User: The target is a bacterial molybdopterin synthase sulfur carrier subunit: MRVRYFAWLRSRLNRAEEAVAPPPGVTTLNGLIDYLATLSPGHAAVFEDRSVIRAAINQVFADLDASFAPGDEVAFFPPVTGG

The starting design is this nanobody: QVQLQESGGGLVQAGGSLRLSCAASERISSLAVVGWFRQGPGKEREFAAAISGKDDSTYYADSVKGRFTISRDNDKNTVYLQMNSLKPDDTAVYYCAADDDLLPPLIEAPEMYAYWGQGTQVTVSS

In silico complex, binder last:
């Protein structure tokens, strides 16, 4: 699957995207974040506070409890508050 | 890395027209999105228009649809905002913004844009 990073997530990770293969049983965005946070100290830092992270699955906004499929594209970005 | 510079602002009477230009230091075709935001007196910065670098799709805020046209000239490495039928409410500092990637549902969010110009003042008098 593909993960895309925007704004400060992209800057902090110094990457715009990556291909990942999460373990079997990782089916929710929260589970995906748990997995991604193990990949490096940078990943752990980016995903430290989930209250400042929002997501989309295939360009459709999704709560972090939402499930994704093996071929999906997931984007992570900050909350947008004023516009 | 990418530097943006706006020009074309000024004072114009209501009903008039202006064309803003945004020159980029890198090839505009390598930017996934270039857009215009504006901030009026006492207001928050708001989206006006954007153009996708990938397929030339254009996006407009409801407040400017039918009056503003965004376009790009890859040879001149410039994005234009043609503003027609200007109203006093269009008075604002207009900022050019761009990013290396585009997530279309968030095209109106200023937080999604990495590169910003310094702004150009547009004043529409009645």

How does it sit on the target?

Reply: All structures and outcomes here are model predictions, plausible but untested by experiment. Numbering is sequential along each chain, not by an antibody scheme.

The nanobody makes its contacts through CDR3. Its L103, L106 and M112 share a hydrophobic patch built from the target's F6, F61, A75 and F77. Binder P104 and P105 lie against target Q59, with P105 also reaching F61, while A109 and E111 rest on target V80. Binder D99 and D101 form salt bridges with the target's R10 and R4, respectively, and the L102 backbone hydrogen-bonds to R4.

Mutations are always in the binder, as is every position from 99 up, and the contact partners I name are the target's. Each design is made from and compared with the template, the best design so far.

User: What do G53I, P105I and E108S do?

Reply: They give a predicted gain and become the template. I105 keeps proline's contacts with Q59 and F61, although P104 leaves Q59. Position 53, in CDR2, stays off the target, and 108 only grazes G83. Isoleucine may suit the aromatic F61 better, but the contacts don't single out a cause.

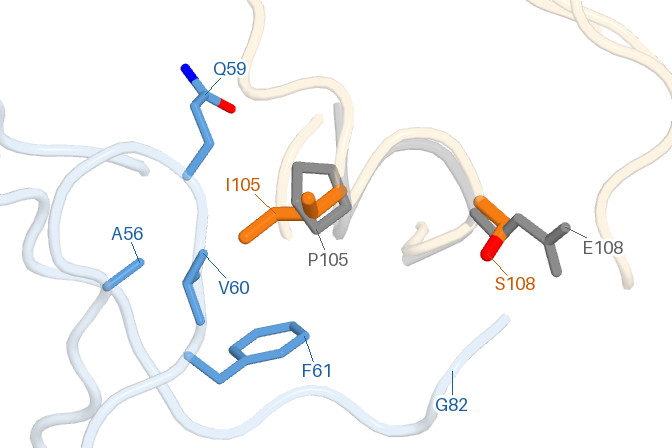
P105I and E108S near target Q59, F61 and G82, with old side chains gray, new ones orange and target residues blue. Throughout, dashed lines are the polar contacts of just the one model drawn; the discussion ignores those that don't recur across predictions.

User: What about L103Y, I105H, P110Y and M112V?

Reply: This design ranks far worse, and the model cannot place it reliably. In the template, L103 and M112 both cover F6 and F77, I105 meets Q59 and F61, and P110 has no partner. Changing size and polarity across so much of the hydrophobic patch probably spoils the fit.

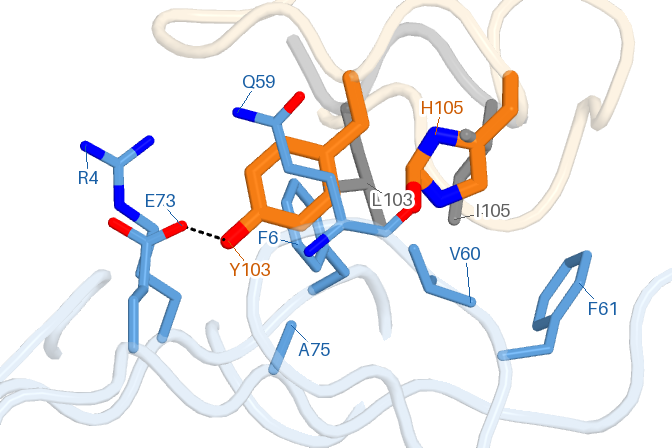
L103Y and I105H beside target F6, Q59, F61 and A75.

User: And D56G, L102V, S108A and A114D?

Reply: The ranking is essentially unchanged, so the template stays. D114 turns a glancing contact with R10 into a salt bridge, and V102 preserves the backbone hydrogen bond to R4. Position 108 loses its faint touch on G83, and 56, in CDR2, remains off the target. The new charge pair brings no net benefit in this combination.

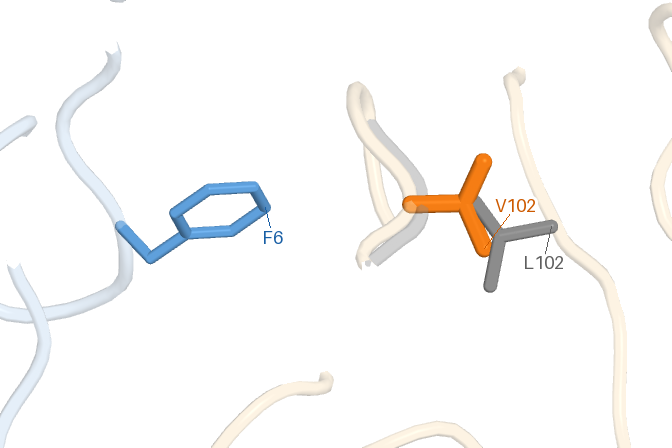
L102V next to target F6.

User: How do D99N, A109S, E111D and M112I fare?

Reply: They bring a large predicted loss. Neutral N99 gives up the R10 salt bridge, which D100 takes over. S109 still meets V80, but the shorter D111 loses both V80 and the hydrogen bonds that the template's E111 makes to T81. I112 leaves F6 and F77, and L103 slips off A75. Reach seems to matter at 111 and 112, even when the chemistry is similar.

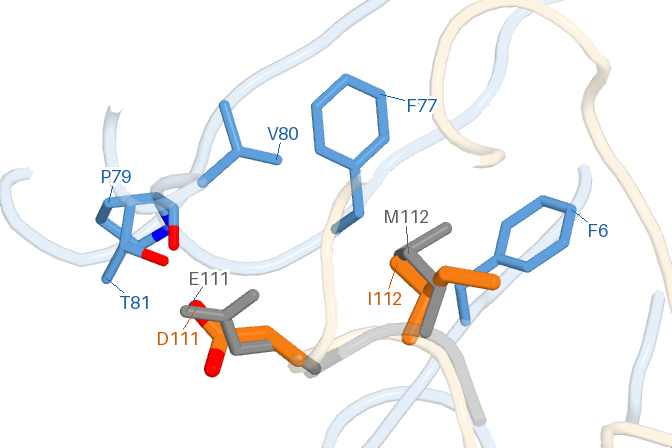
E111D and M112I among target F6, F77, V80 and T81.

User: What happens with S52I, K54R, L102V and P110K?

Reply: The design is expected to be a stronger binder and is the new template. K110 hydrogen-bonds to T81, where proline made no contact and had no donor to offer. V102 retains the backbone bond to R4, and CDR2 positions 52 and 54 stay clear of the target. The T81 bond is a plausible contributor, though it isn't tested alone.

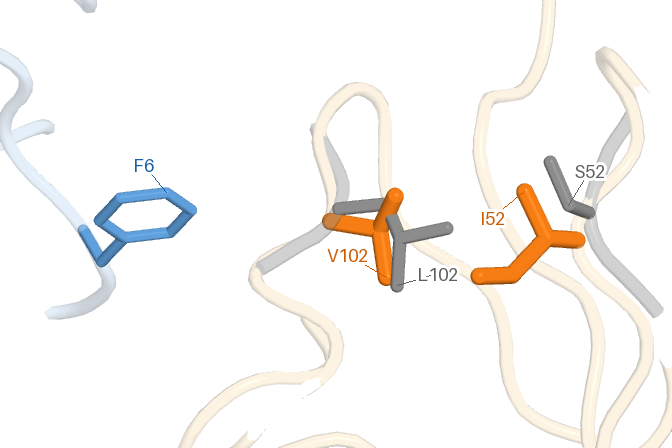
L102V and S52I, shown with target F6.

User: Now D99N, L103W and A114E?

Reply: These are predicted to destabilize the complex severely. W103 spreads toward R4, A56, Q59 and E73 but loses leucine's contact with F77. M112 also leaves F77, and the V102–R4 and K110–T81 hydrogen bonds disappear. D100 replaces residue 99 in the R10 salt bridge, while E114 finds no partner. The bulky ring may be pushing the loop out of position.

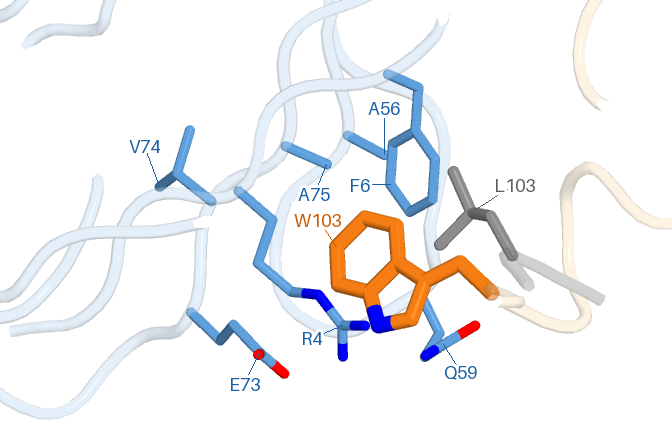
L103W among target R4, F6, A56, Q59, E73 and A75.

User: What comes of D99E, V102T and L103T?

Reply: The design ranks far lower, with no trustworthy placement. E99 keeps the charge that pairs with R10 but lengthens the side chain, and T102 resembles valine in shape. T103 is shorter and more polar than the leucine covering F6, A75 and F77, which makes it a likely, if unproven, culprit.

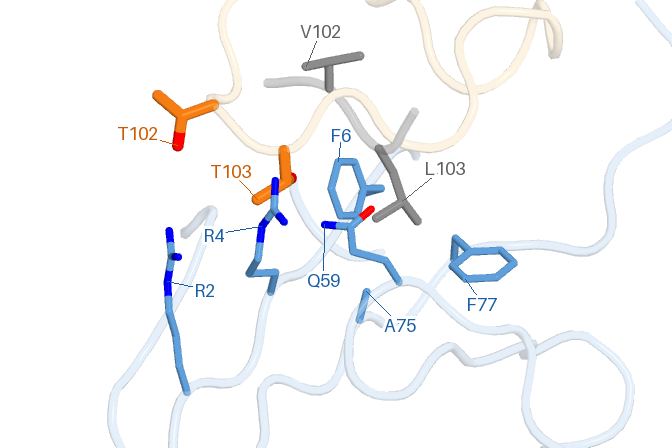
L103T and V102T overlaid on the template's pose, near target R4, F6 and F77.

User: And D99T, V102I and L103W?

Reply: The predicted loss is large. T99 abandons R10 to D100, and I102 merely brushes F6 instead of bonding to R4. W103 again trades F77 for a wider spread of neighbours. Further along, E111 and M112 lose V80, and K110 loses T81. A broader footprint at 103 apparently doesn't make up for disruption elsewhere.

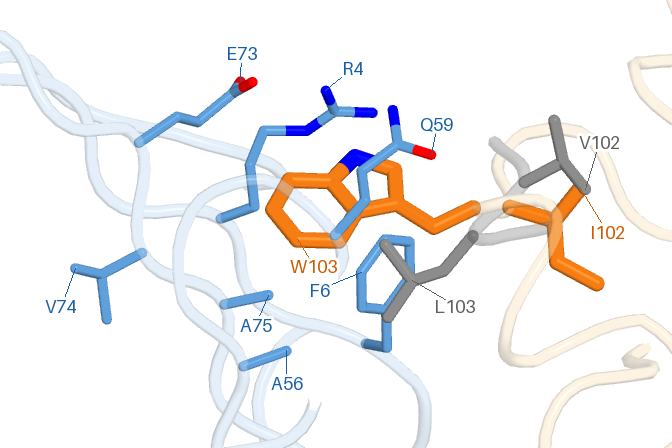
L103W and V102I with target R4, F6, Q59 and E73.

User: What about D99L, L103W and L106K?

Reply: This is expected to be a much weaker binder, and its position is uncertain. L99 cannot form a salt bridge with R10, W103 adds bulk, and K106 puts a charge where leucine lay against F61 and F77. Any of these could be costly.

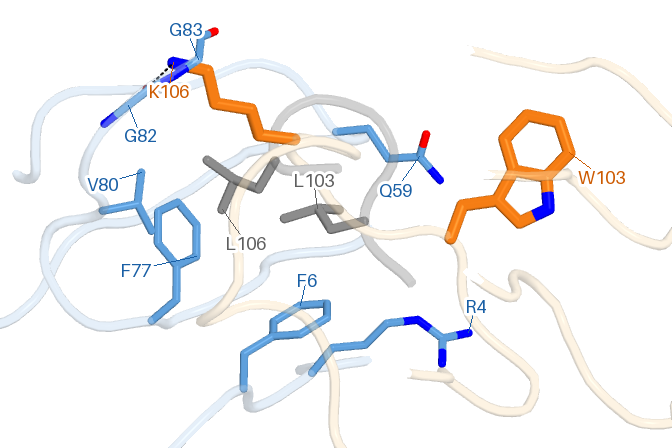
L106K and L103W near target F6, Q59, F77 and V80.

User: How about L103N, I105V, L106H and S108V?

Reply: They rank much worse, and no dependable binding mode emerges. Both leucines that meet F77 become polar, and the side chain against Q59 and F61 shrinks. Since S108 only skims G82 and G83, lost hydrophobic cover is the likelier explanation.

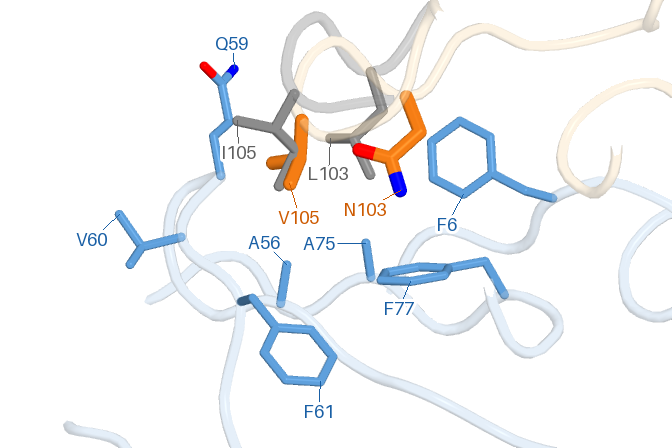
L103N and I105V facing target F6, Q59, F61 and F77.

User: What do D99A, L103I and A109V give?

Reply: A large predicted loss, with the arrangement unresolved. A99 removes the charge facing R10, and V109 enlarges the side chain against V80. I103 stays hydrophobic but branches nearer the backbone, which may fit F6, A75 and F77 differently. Their separate effects are unknown.

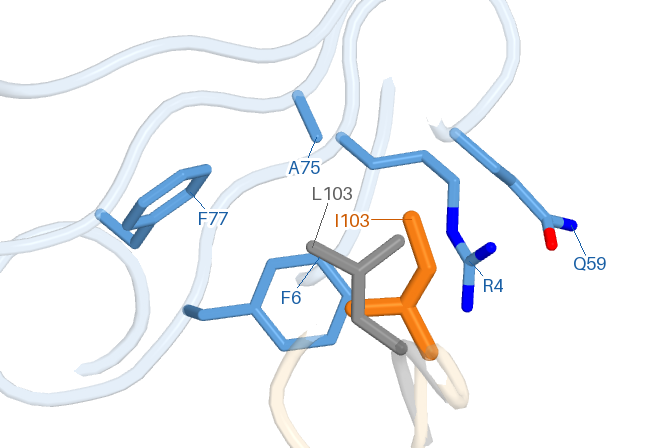
L103I beside target F6, A75 and F77.

User: And V102G, I105P and A114G?

Reply: The design ranks far lower and cannot be positioned with confidence. Glycine could still make the backbone bond to R4, but it may loosen the loop. P105 restores the starting residue against Q59 and F61, and A114 had only slight contact with R10. Altered backbone flexibility is one possible cause.

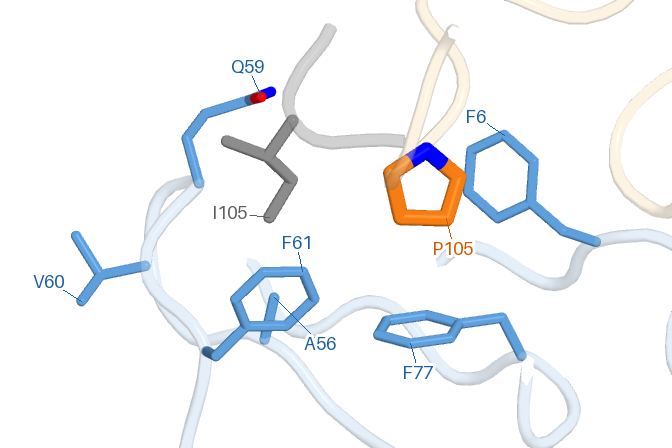
I105P overlaid on the template's pose, by target Q59 and F61.

User: What happens with V102I, L103K and I105T?

Reply: They are predicted to destabilize the complex greatly, leaving its geometry unclear. I102 is a modest change, but K103 brings a positive charge to the F6, A75 and F77 patch, near the target's own R4. T105 also offers F61 less nonpolar surface. Both look poorly suited to this site.

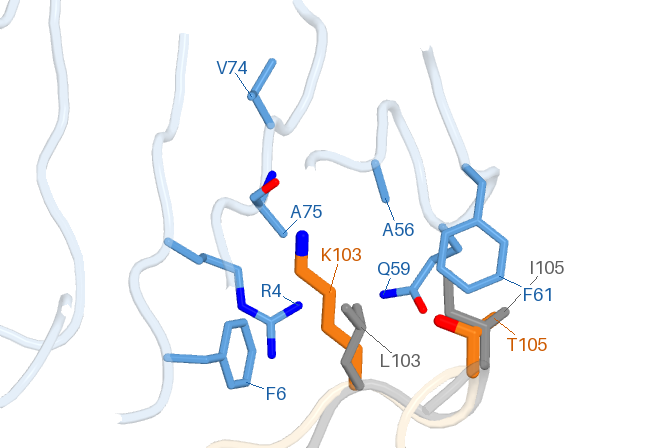
L103K and I105T overlaid on the template's pose, near target R4, F6 and F61.

User: What about D56G, I105F and A114D?

Reply: This design ranks higher and becomes the template. F105 keeps Q59 and F61 and also reaches the target's A56. D114 forms a salt bridge with R10, E111 gains a hydrogen bond to the T81 backbone, and binder G56 makes no contact. D56G and A114D appeared earlier without a net gain, which points toward the aromatic ring at 105, though the backgrounds differ.

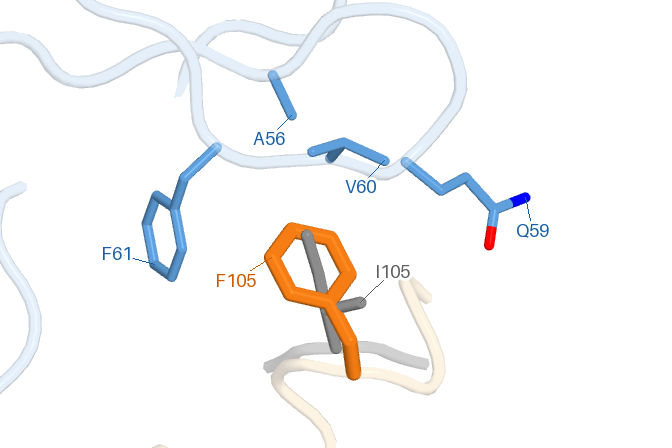
I105F with target A56, Q59, V60 and F61.

User: And I52L, D100E, F105I and M112L?

Reply: They give a predicted loss. I105 picks up V60 but loses the target's A56. L112 keeps methionine's contacts with F6, F77 and V80 and adds P78. E100 loses a faint contact with R10, and 52 remains off the target. The result fits a preference for phenylalanine at 105 without isolating it.

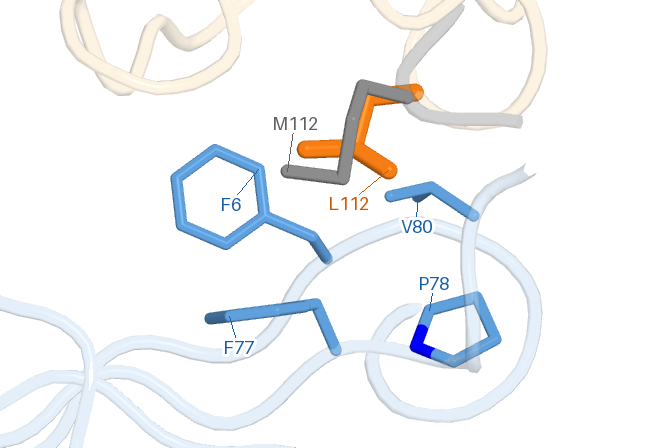
M112L against target F6, F77, P78 and V80.

User: How do V102Y, F105Q and K110M fare?

Reply: The expectation is a weaker binder. Y102 preserves the backbone bond to R4. Q105 still meets Q59 and F61, even hydrogen-bonding to the Q59 backbone, but loses the target's A56. L103 leaves Q59, and M110 drops what is by now only a light touch on T81. The polar bond may be a poor trade for the ring.

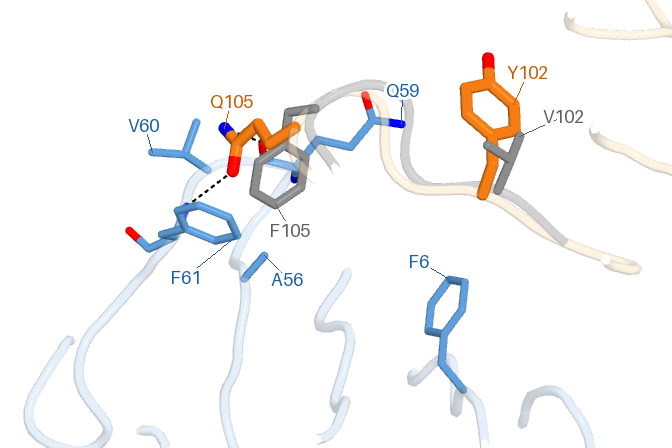
F105Q and V102Y near target F6, A56, Q59 and F61.

User: What do D101Q, L103Y and A109L do?

Reply: The design ranks far worse. Q101 exchanges the R4 salt bridge for a hydrogen bond to the Y5 backbone, and V102 loses R4 too. Y103 hydrogen-bonds to E73 but, like tryptophan, gives up F77. L109 stays on V80 while M112 leaves it. The new bonds seem not to replace the lost anchors.

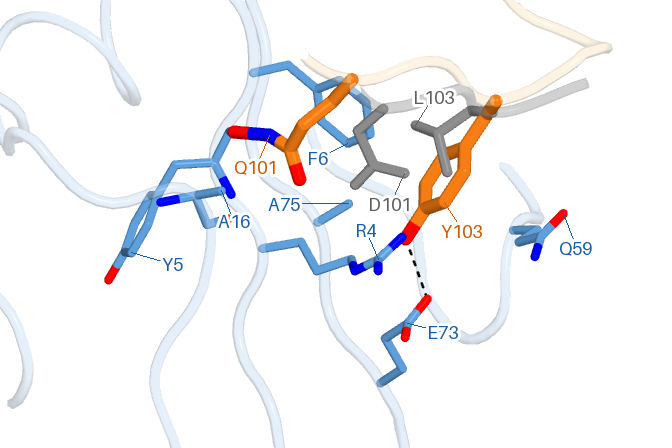
L103Y and D101Q with target R4, Y5, F6 and E73.

User: And D99N, A109V, K110R and E111W?

Reply: The outcome is a large predicted loss. W111 leaves V80 and T81 for F6, A7, F77 and P78, perhaps displacing M112, which loses F77 and V80. V109 and R110 have no lasting contacts, and L103 leaves Q59. N99 holds R10 by just a hydrogen bond, with D100 supplying a salt bridge.

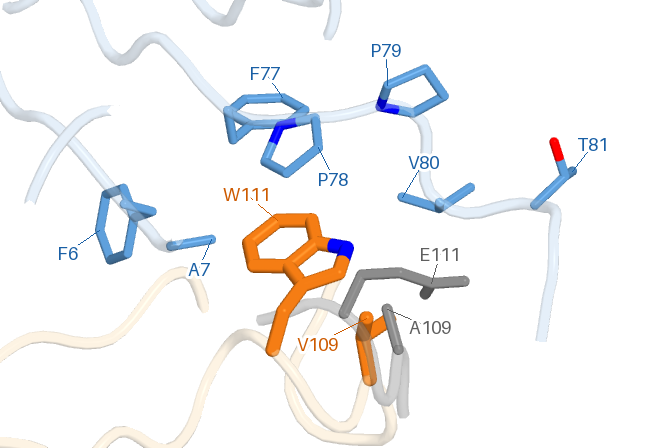
E111W and A109V near target F6, F77, V80 and T81.

User: Which design is best overall?

Reply: The one carrying S52I, G53I, K54R, D56G, L102V, P105F, E108S, P110K and A114D. It ranks far higher than the start and has a confidently modelled interface: QVQLQESGGGLVQAGGSLRLSCAASERISSLAVVGWFRQGPGKEREFAAAIIIRDGSTYYADSVKGRFTISRDNDKNTVYLQMNSLKPDDTAVYYCAADDDVLPFLISAKEMYDYWGQGTQVTVSS

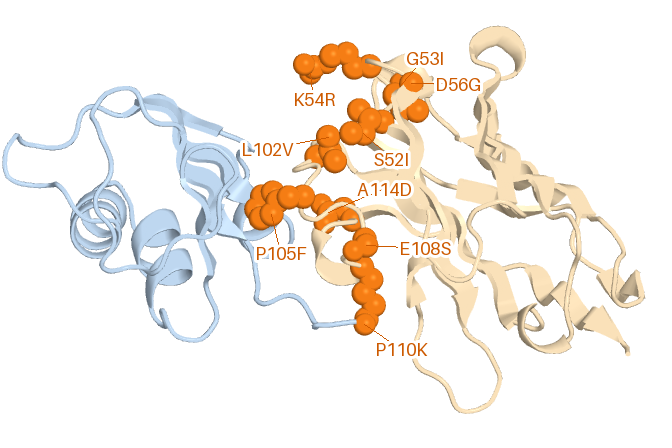
The final complex, with the target pale blue, the binder pale orange and side chains that differ from the start as orange spheres.

User: What does this target want from a binder?

Reply: The predictions favor a hydrophobic CDR3 core flanked by acids. L103, L106 and M112 cover the patch around the target's F6 and F77, while phenylalanine at 105 spans its A56, Q59 and F61. D101 pairs with R4, and D99 and D114 with R10. A small A109 and a long E111 rest on V80, with E111 also bonding to T81. Position 102 works through its backbone, where leucine and valine both fit. The mutated CDR2 positions show no direct role.

The predictions disfavor polar or charged residues in the core, large rings at 103 or 111, and removing the acids at 99 or 101. Every design that replaces D99 or L103 ranks far lower, although always with other mutations present. New contacts appear to be worth little when they cost the hold on F77, V80 or the arginines.